The target was dUTP diphosphatase.

Target sequence: MKVKLVSEYAQLPTRGKVNSDLPQVSAGLDLYCPFSVTIPADSKRQIPLGVAVEIPQNHMGLLTPRSSMSKTPLRCANSVGIIDEDYRGEISIVYENVSCKDYTIARGDRIAQLIIVPIKLVDVVEVDELTATERGSGGYGSTGK

Starting minibinder: GSSEQEDMELSNHMLKIFQILRESKPLMEPDRFQEVLDIVYDAWKMINPAMAEKDKDFVDSLR

Backbone model:
Amino acid sequence: MKVKLVSEYAQLPTRGKVNSDLPQVSAGLDLYCPFSVTIPADSKRQIPLGVAVEIPQNHMGLLTPRSSMSKTPLRCANSVGIIDEDYRGEISIVYENVSCKDYTIARGDRIAQLIIVPIKLVDVVEVDELTATERGSGGYGSTGK
Amino acid sequence: GSSEQEDMELSNHMLKIFQILRESKPLMEPDRFQEVLDIVYDAWKMINPAMAEKDKDFVDSLR
């Protein structure tokens, strides 16, 4: 997958290991925060991750928090993100600090992951009639209008 | 908590993702599909555990 670094201190996404001593790799690519940012108590911040990607054809990206974020007061405010194959903008994630104290993400923290998933793209074609099936012959009183 | 309208929009968004994953399942190696499904569902549980619990039976049906 082609990646463009678009900010100072941005890092290439890296594939993590599964919890074992074996050379197993995660489905997700870890995304690094390219700067230190303080998220005030009870507030949201959009965090640009310093990378833009070229999603492979017939795939999409899923942008999720890393599981380690569950140990922080930060919650992903914009859910699991969908990255379409033609998106060339900087990847960002929105975190809400649900605590009463400011929280600081340090430069170099891995705060999100990108998962590349194959999808089946179909063309939408209007037709007057659909292919006949045993059920479709049941005389709904409609012709294929 | 978030508003009832925001919760419904979030639930519909996550349902869309799980439906896309259902359609993607035949295109993926079985172990990779299960890993991805777990990652997405675990993220959903972190985002809104109450709504994720309501979706558990549907998510389990995809396994």

None of these binders was made or assayed; all structures and binding effects are predictions.

The first round introduced Ser24→Asn + Pro26→Glu + Met46→Gln. Ser24 had hydrogen-bonded to the backbone of target Pro118, Pro26 had no steady partner, and Met46 lay against target Pro65 and Ser70. For this binder, the combination was predicted to help binding, and it became the current lead. Asn24 touched target Ile119 and bonded to the backbone of target Lys120, which also gained a salt bridge with binder Glu26 and a hydrogen bond with the backbone of binder Glu23. Gln46 kept methionine's partners. The polar network probably helped, though no swap was isolated here.

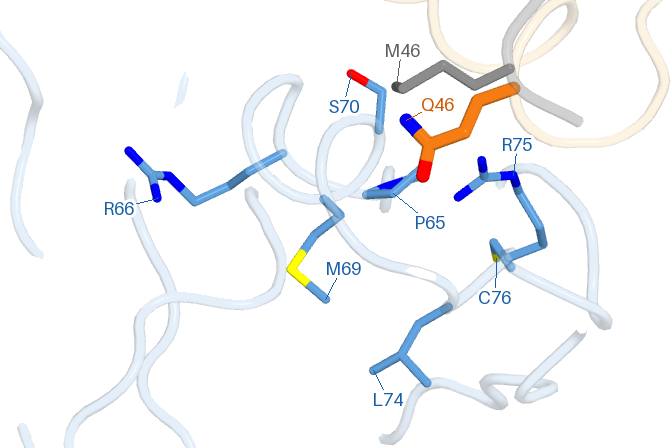
Met46→Gln near target Pro65 and Ser70, with the old side chain gray, the new one orange and target residues blue. These views use one predicted model apiece and draw its polar contacts as dashes; the description keeps to bonds found in a majority of the models.

Round two tried Glu35→Ala in the second helix, where glutamate touched target Ala27 and hydrogen-bonded to its backbone. Modelled with the target, the variant was seemingly a weaker binder. Alanine made no lasting contact and the binder sat differently, suggesting that glutamate helped position it.

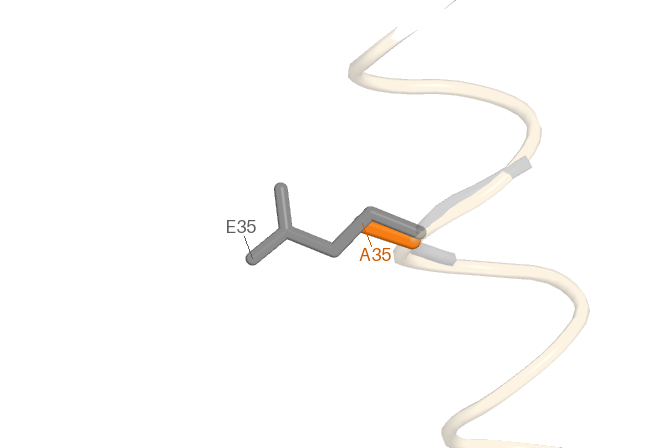
Glu35→Ala, with the old binder superimposed on the new pose.

Leu27→Phe altered a first-helix residue resting against target Pro118, Ile119 and Lys120. The predicted outcome, relative to the current lead, was a loss. The ring missed Ile119, and binder Glu23 and Glu26 lost their links to Lys120, perhaps displaced by its bulk.

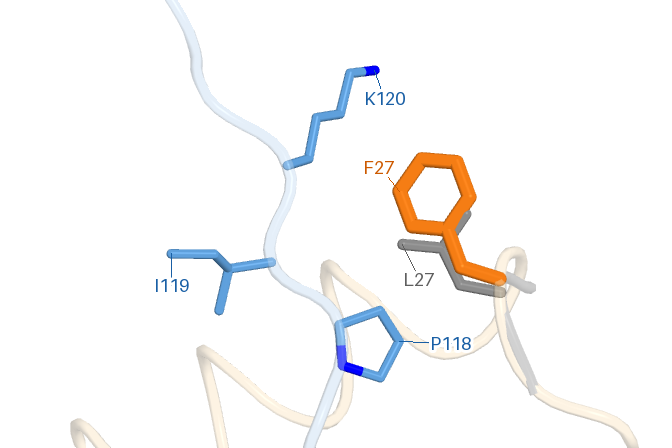
Leu27→Phe beside target Pro118, Ile119 and Lys120.

Asn24→Ile replaced the amide that touched target Ile119 and bonded to the Lys120 backbone. Following this swap, the binder was predicted to bind far more weakly. It could not be placed reliably, plausibly because isoleucine's side chain cannot form hydrogen bonds.

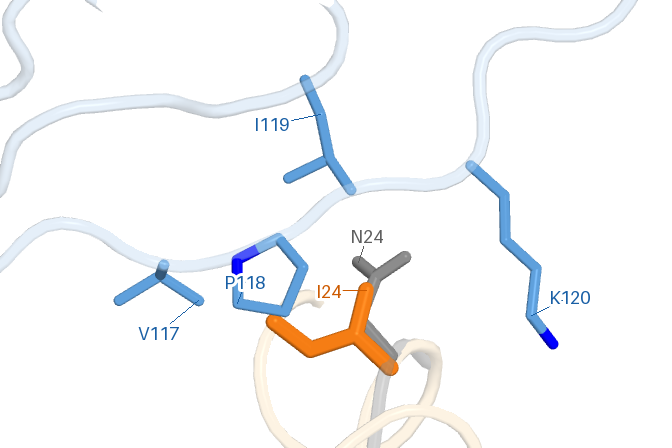
Asn24→Ile overlaid on the earlier pose, beside target Val117 through Lys120.

Round five made Ile47→Ala, at a second-helix contact with target Cys76 and Ser79. The swap was a large predicted loss for binding. No dependable pose emerged; a methyl group was probably too short to reach this patch.

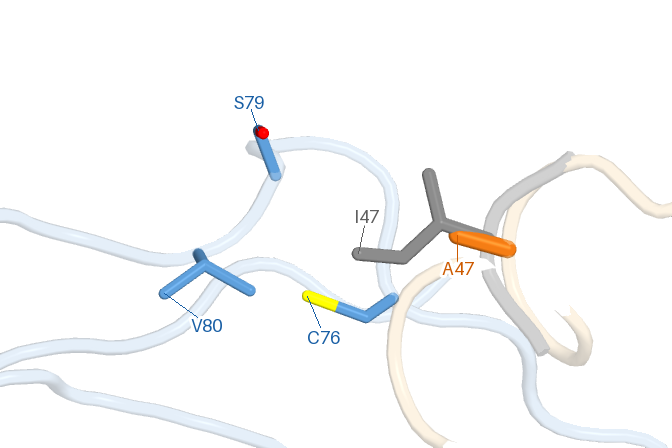
Ile47→Ala overlaid on the earlier pose, near target Cys76, Ser79 and Val80.

Next came Leu21→Val + Arg32→Ala + Ile39→Val. Leu21 had touched target Val117, and Ile39 target Ile115, while Arg32 met target Ala27 and bonded to the Val25 backbone. For this binder, the trio was predicted to hinder binding severely. Its placement was uncertain. Shortening three interface side chains may have loosened the fit, but their effects could not be separated.

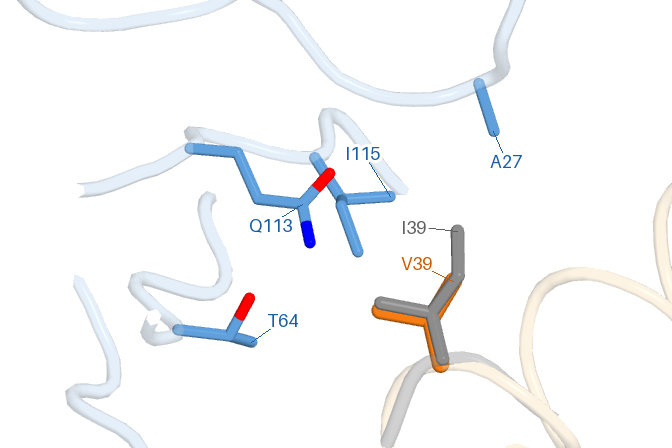
Ile39→Val overlaid on the earlier pose, near target Thr64, Gln113 and Ile115.

Glu23→Met changed a first-helix residue whose backbone bonded to target Lys120. The modelled variant was seemingly a much weaker binder, with no trustworthy pose. The contacts did not explain this, since methionine has the same backbone.

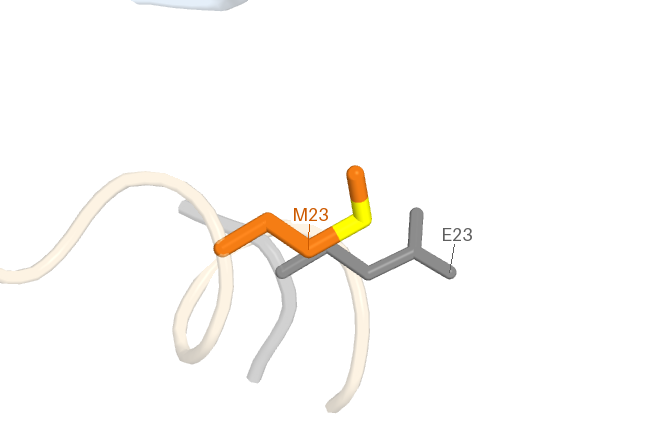
Glu23→Met, with no target residue near enough to draw.

Round eight tried Asn24→Ala, at the contact with target Ile119 and the Lys120 backbone. Against the current lead, the computed outcome was a heavy loss. The complex was ill-defined with alanine as with isoleucine, pointing to the missing polar group more than to size.

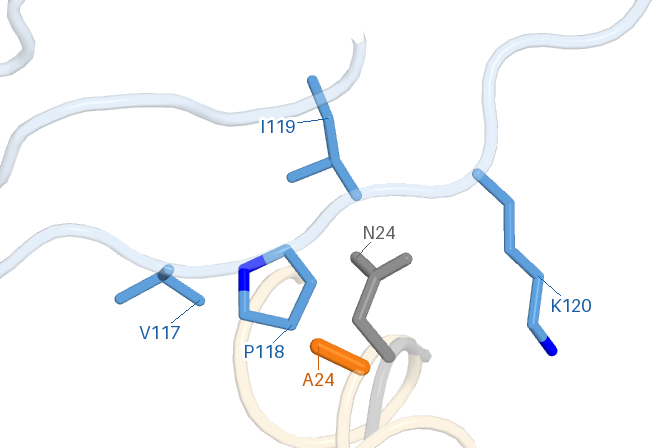
Asn24→Ala overlaid on the earlier pose, beside target Val117 through Lys120.

Leu10→Glu + Ile17→Leu + Asn24→Ser spanned the first helix. Leu10 had touched target Ser79, Ile17 had nestled against target Leu62, Val80 and Ile82, and Asn24 had engaged target Ile119 and Lys120. Following these swaps, the binder was expected to bind far more weakly. Glu10 only grazed target Ala77 and Ser79, Leu17 kept isoleucine's partners, and Ser24 bonded to the backbone of target Pro118. Binder Leu21, Glu23 and Glu26 also lost contacts, suggesting a general loosening of the helix's hold.

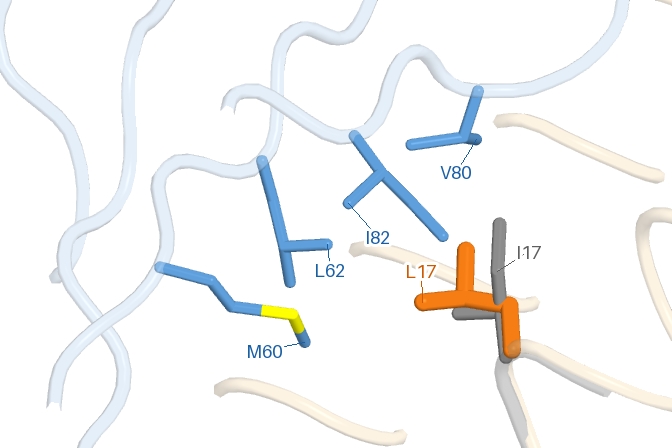
Ile17→Leu among target Met60, Leu62, Val80 and Ile82.

Round ten made Ile17→Leu alone, facing target Leu62, Val80 and Ile82. It was a large predicted loss for binding, and left no reliable pose. This hydrophobic patch apparently preferred isoleucine's branching, which may also have mattered in the preceding round.

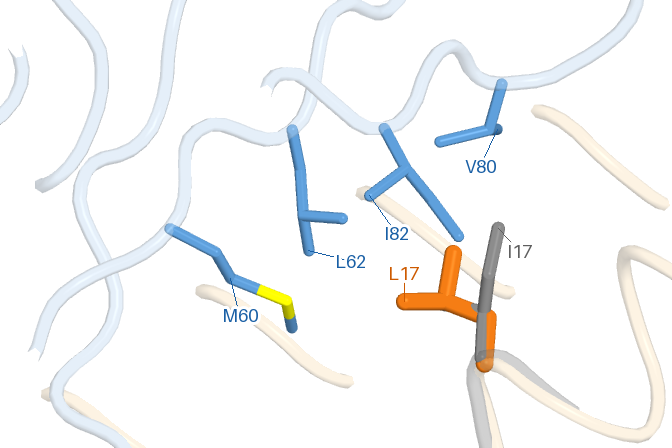
Ile17→Leu overlaid on the earlier pose, among target Leu62, Val80 and Ile82.

His13→Ala + Met14→Ser + Val36→Leu followed. His13 had bonded to the backbone of target Val80 and touched Ile82, Met14 had covered that valine, and Val36 had met target Ile115. For this binder, the set was predicted to hinder binding greatly. No convincing arrangement emerged, possibly through lost contact around Val80, although the larger Leu36 could have contributed.

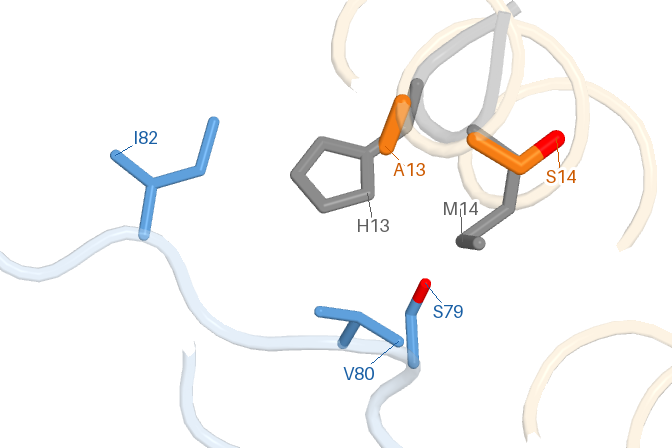
His13→Ala + Met14→Ser overlaid on the earlier pose, near target Ser79, Val80 and Ile82.

Glu26→Pro put the starting residue back at the salt bridge with target Lys120. Modelled in the complex, the variant was seemingly a weaker binder. The pose changed, and proline merely brushed target Arg75. This supported a role for Glu26, through its charge, its better fit in a helix, or both.

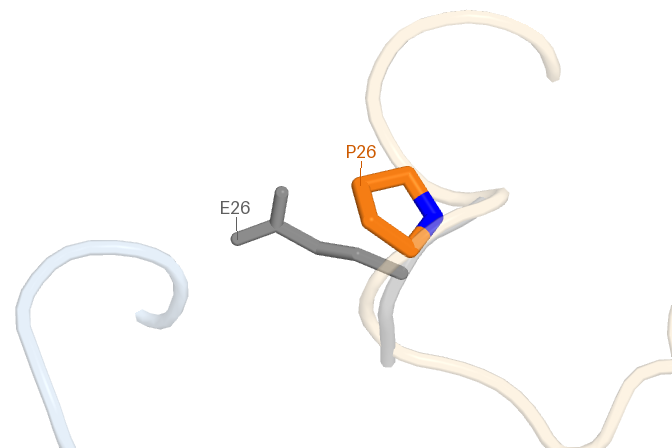
Glu26→Pro, with the old binder superimposed on the new pose.

Round thirteen made Arg32→Tyr in the second helix, where arginine touched target Ala27 and bonded to the Val25 backbone. The predicted outcome was a gain, and the variant became the current lead. Tyrosine kept the Ala27 contact and bonded instead to the backbone of target Ile116, while binder Gln46 gained a bond to the backbone of target Arg66. The rigid ring may have combined packing with a well-placed hydroxyl.

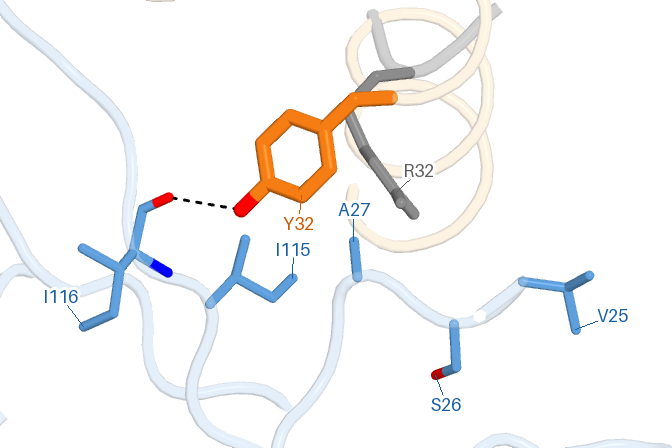
Arg32→Tyr near target Val25, Ala27 and Ile116.

Leu21→His changed the first helix's contact with target Val117. Following this swap, the binder was predicted to bind much more weakly. Its position was unresolved, and a polar ring probably suited this hydrophobic surface poorly.

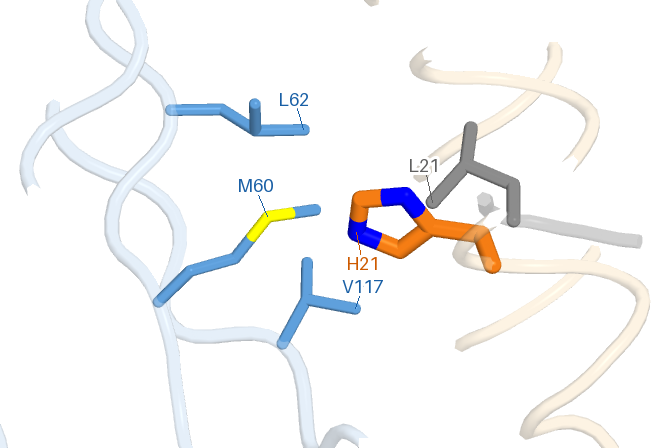
Leu21→His overlaid on the earlier pose, near target Met60, Leu62 and Val117.

Ile20→Tyr altered the neighbouring residue, which rested on target Met60. The swap was a predicted loss for binding. Tyrosine still reached Met60, and binder Val36 picked up target Val117, but binder Leu21 lost that valine, and Glu23 and Glu26 lost contacts with target Lys120. The larger ring may have nudged the helix aside.

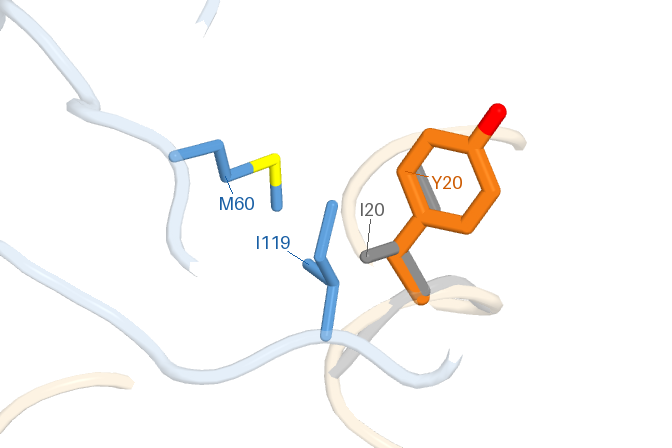
Ile20→Tyr beside target Met60 and Ile119.

Round sixteen tried Ile47→Tyr, where isoleucine now touched target Ser79. Compared with the current lead, the computed outcome was a wash, and the swap was not kept. Tyrosine spread across target Arg75, Cys76, Ala77 and Ser79, and the backbones of binder Ala43 and Trp44 bonded to that serine. Losses elsewhere, including the bond from binder Gln46 to target Arg66, may have offset these additions.

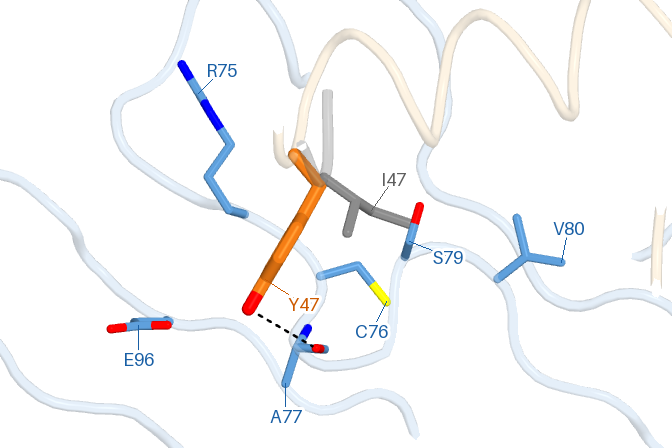
Ile47→Tyr near target Arg75, Cys76, Ala77 and Ser79.

Ile47→Arg replaced the same contact with target Ser79. For this binder, it was predicted to help binding, and the variant became the current lead. Arginine retained Ser79 and formed a salt bridge with target Glu96, while binder Leu10, Met14 and Ala43 gained contacts around target Asn78 and Ser79. Its long stem probably supplied the packing alanine could not, and its charge a pairing unavailable to isoleucine or tyrosine.

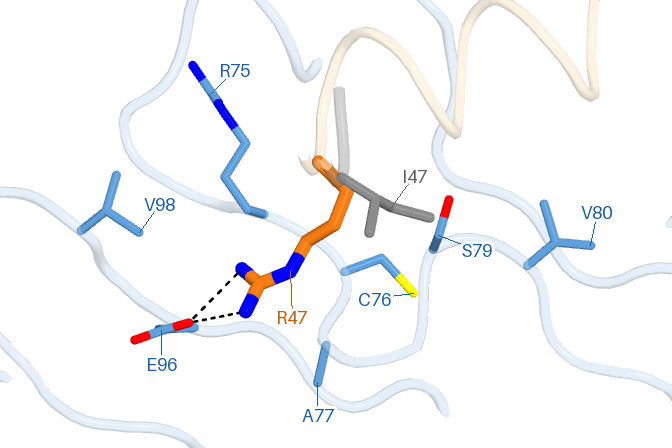
Ile47→Arg near target Ser79 and Glu96.

Round eighteen made Asn24→Ile in this background, where asparagine touched target Pro118 and Ile119 and bonded to the Lys120 backbone. The modelled variant was seemingly a far weaker binder. Again no reliable pose emerged, suggesting that binder Tyr32 and Arg47 could not make up for the missing hydrogen bond.

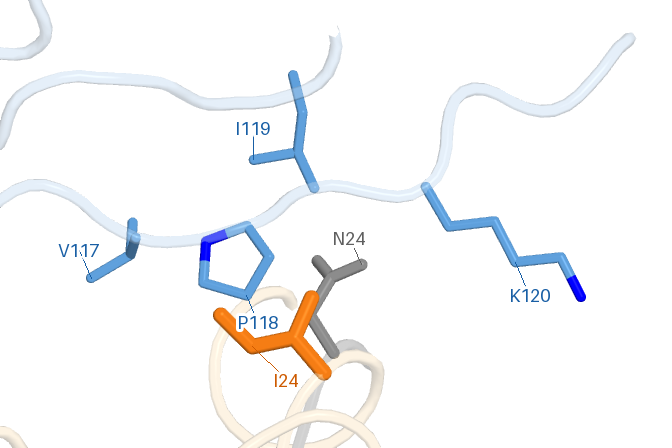
Asn24→Ile beside target Val117, Pro118, Ile119 and Lys120.

The best design came from round seventeen and carried Ser24→Asn + Pro26→Glu + Arg32→Tyr + Met46→Gln + Ile47→Arg. It was predicted to bind far better than the starting design, through a confidently modelled interface.

Final sequence: GSSEQEDMELSNHMLKIFQILRENKELMEPDYFQEVLDIVYDAWKQRNPAMAEKDKDFVDSLR

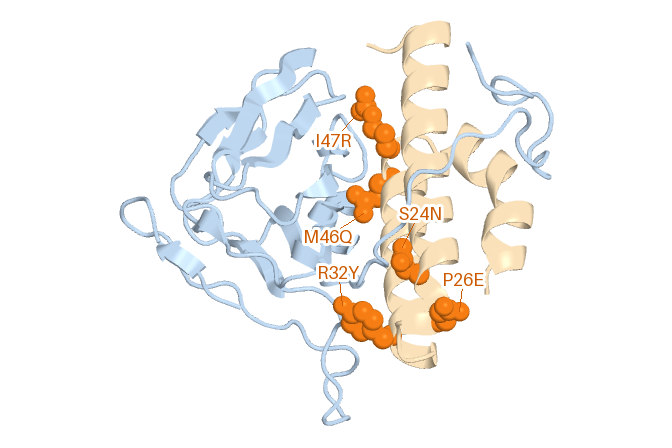
The final complex, with the target pale blue, the binder pale orange and side chains that differ from the start as orange spheres.

The predictions favored a closely fitted hydrophobic core. Binder Ile17 lay against target Leu62, Val80 and Ile82, Ile20 against target Met60, Leu21 against target Val117, and Leu27 along target Pro118 through Lys120. Binder His13 and Met14 at target Val80, and binder Val36 and Ile39 at target Ile115, extended this surface, though they were changed only in combinations.

Around that core, the predictions favored polar side chains that reached the target's backbone: Asn24 to Lys120, Tyr32 to Ile116 and Glu35 to Ala27. They also favored complementary charges, with Glu26 facing target Lys120 and Arg47 facing target Glu96. Binder Gln46 was never judged alone, and Glu23 was preferred to methionine for unclear reasons. In the binder, the predictions argued against aromatic bulk at 20 or 27, histidine at 21, nonpolar residues at 24, proline at 26, alanine at 35 or 47, and even the modest change to leucine at 17.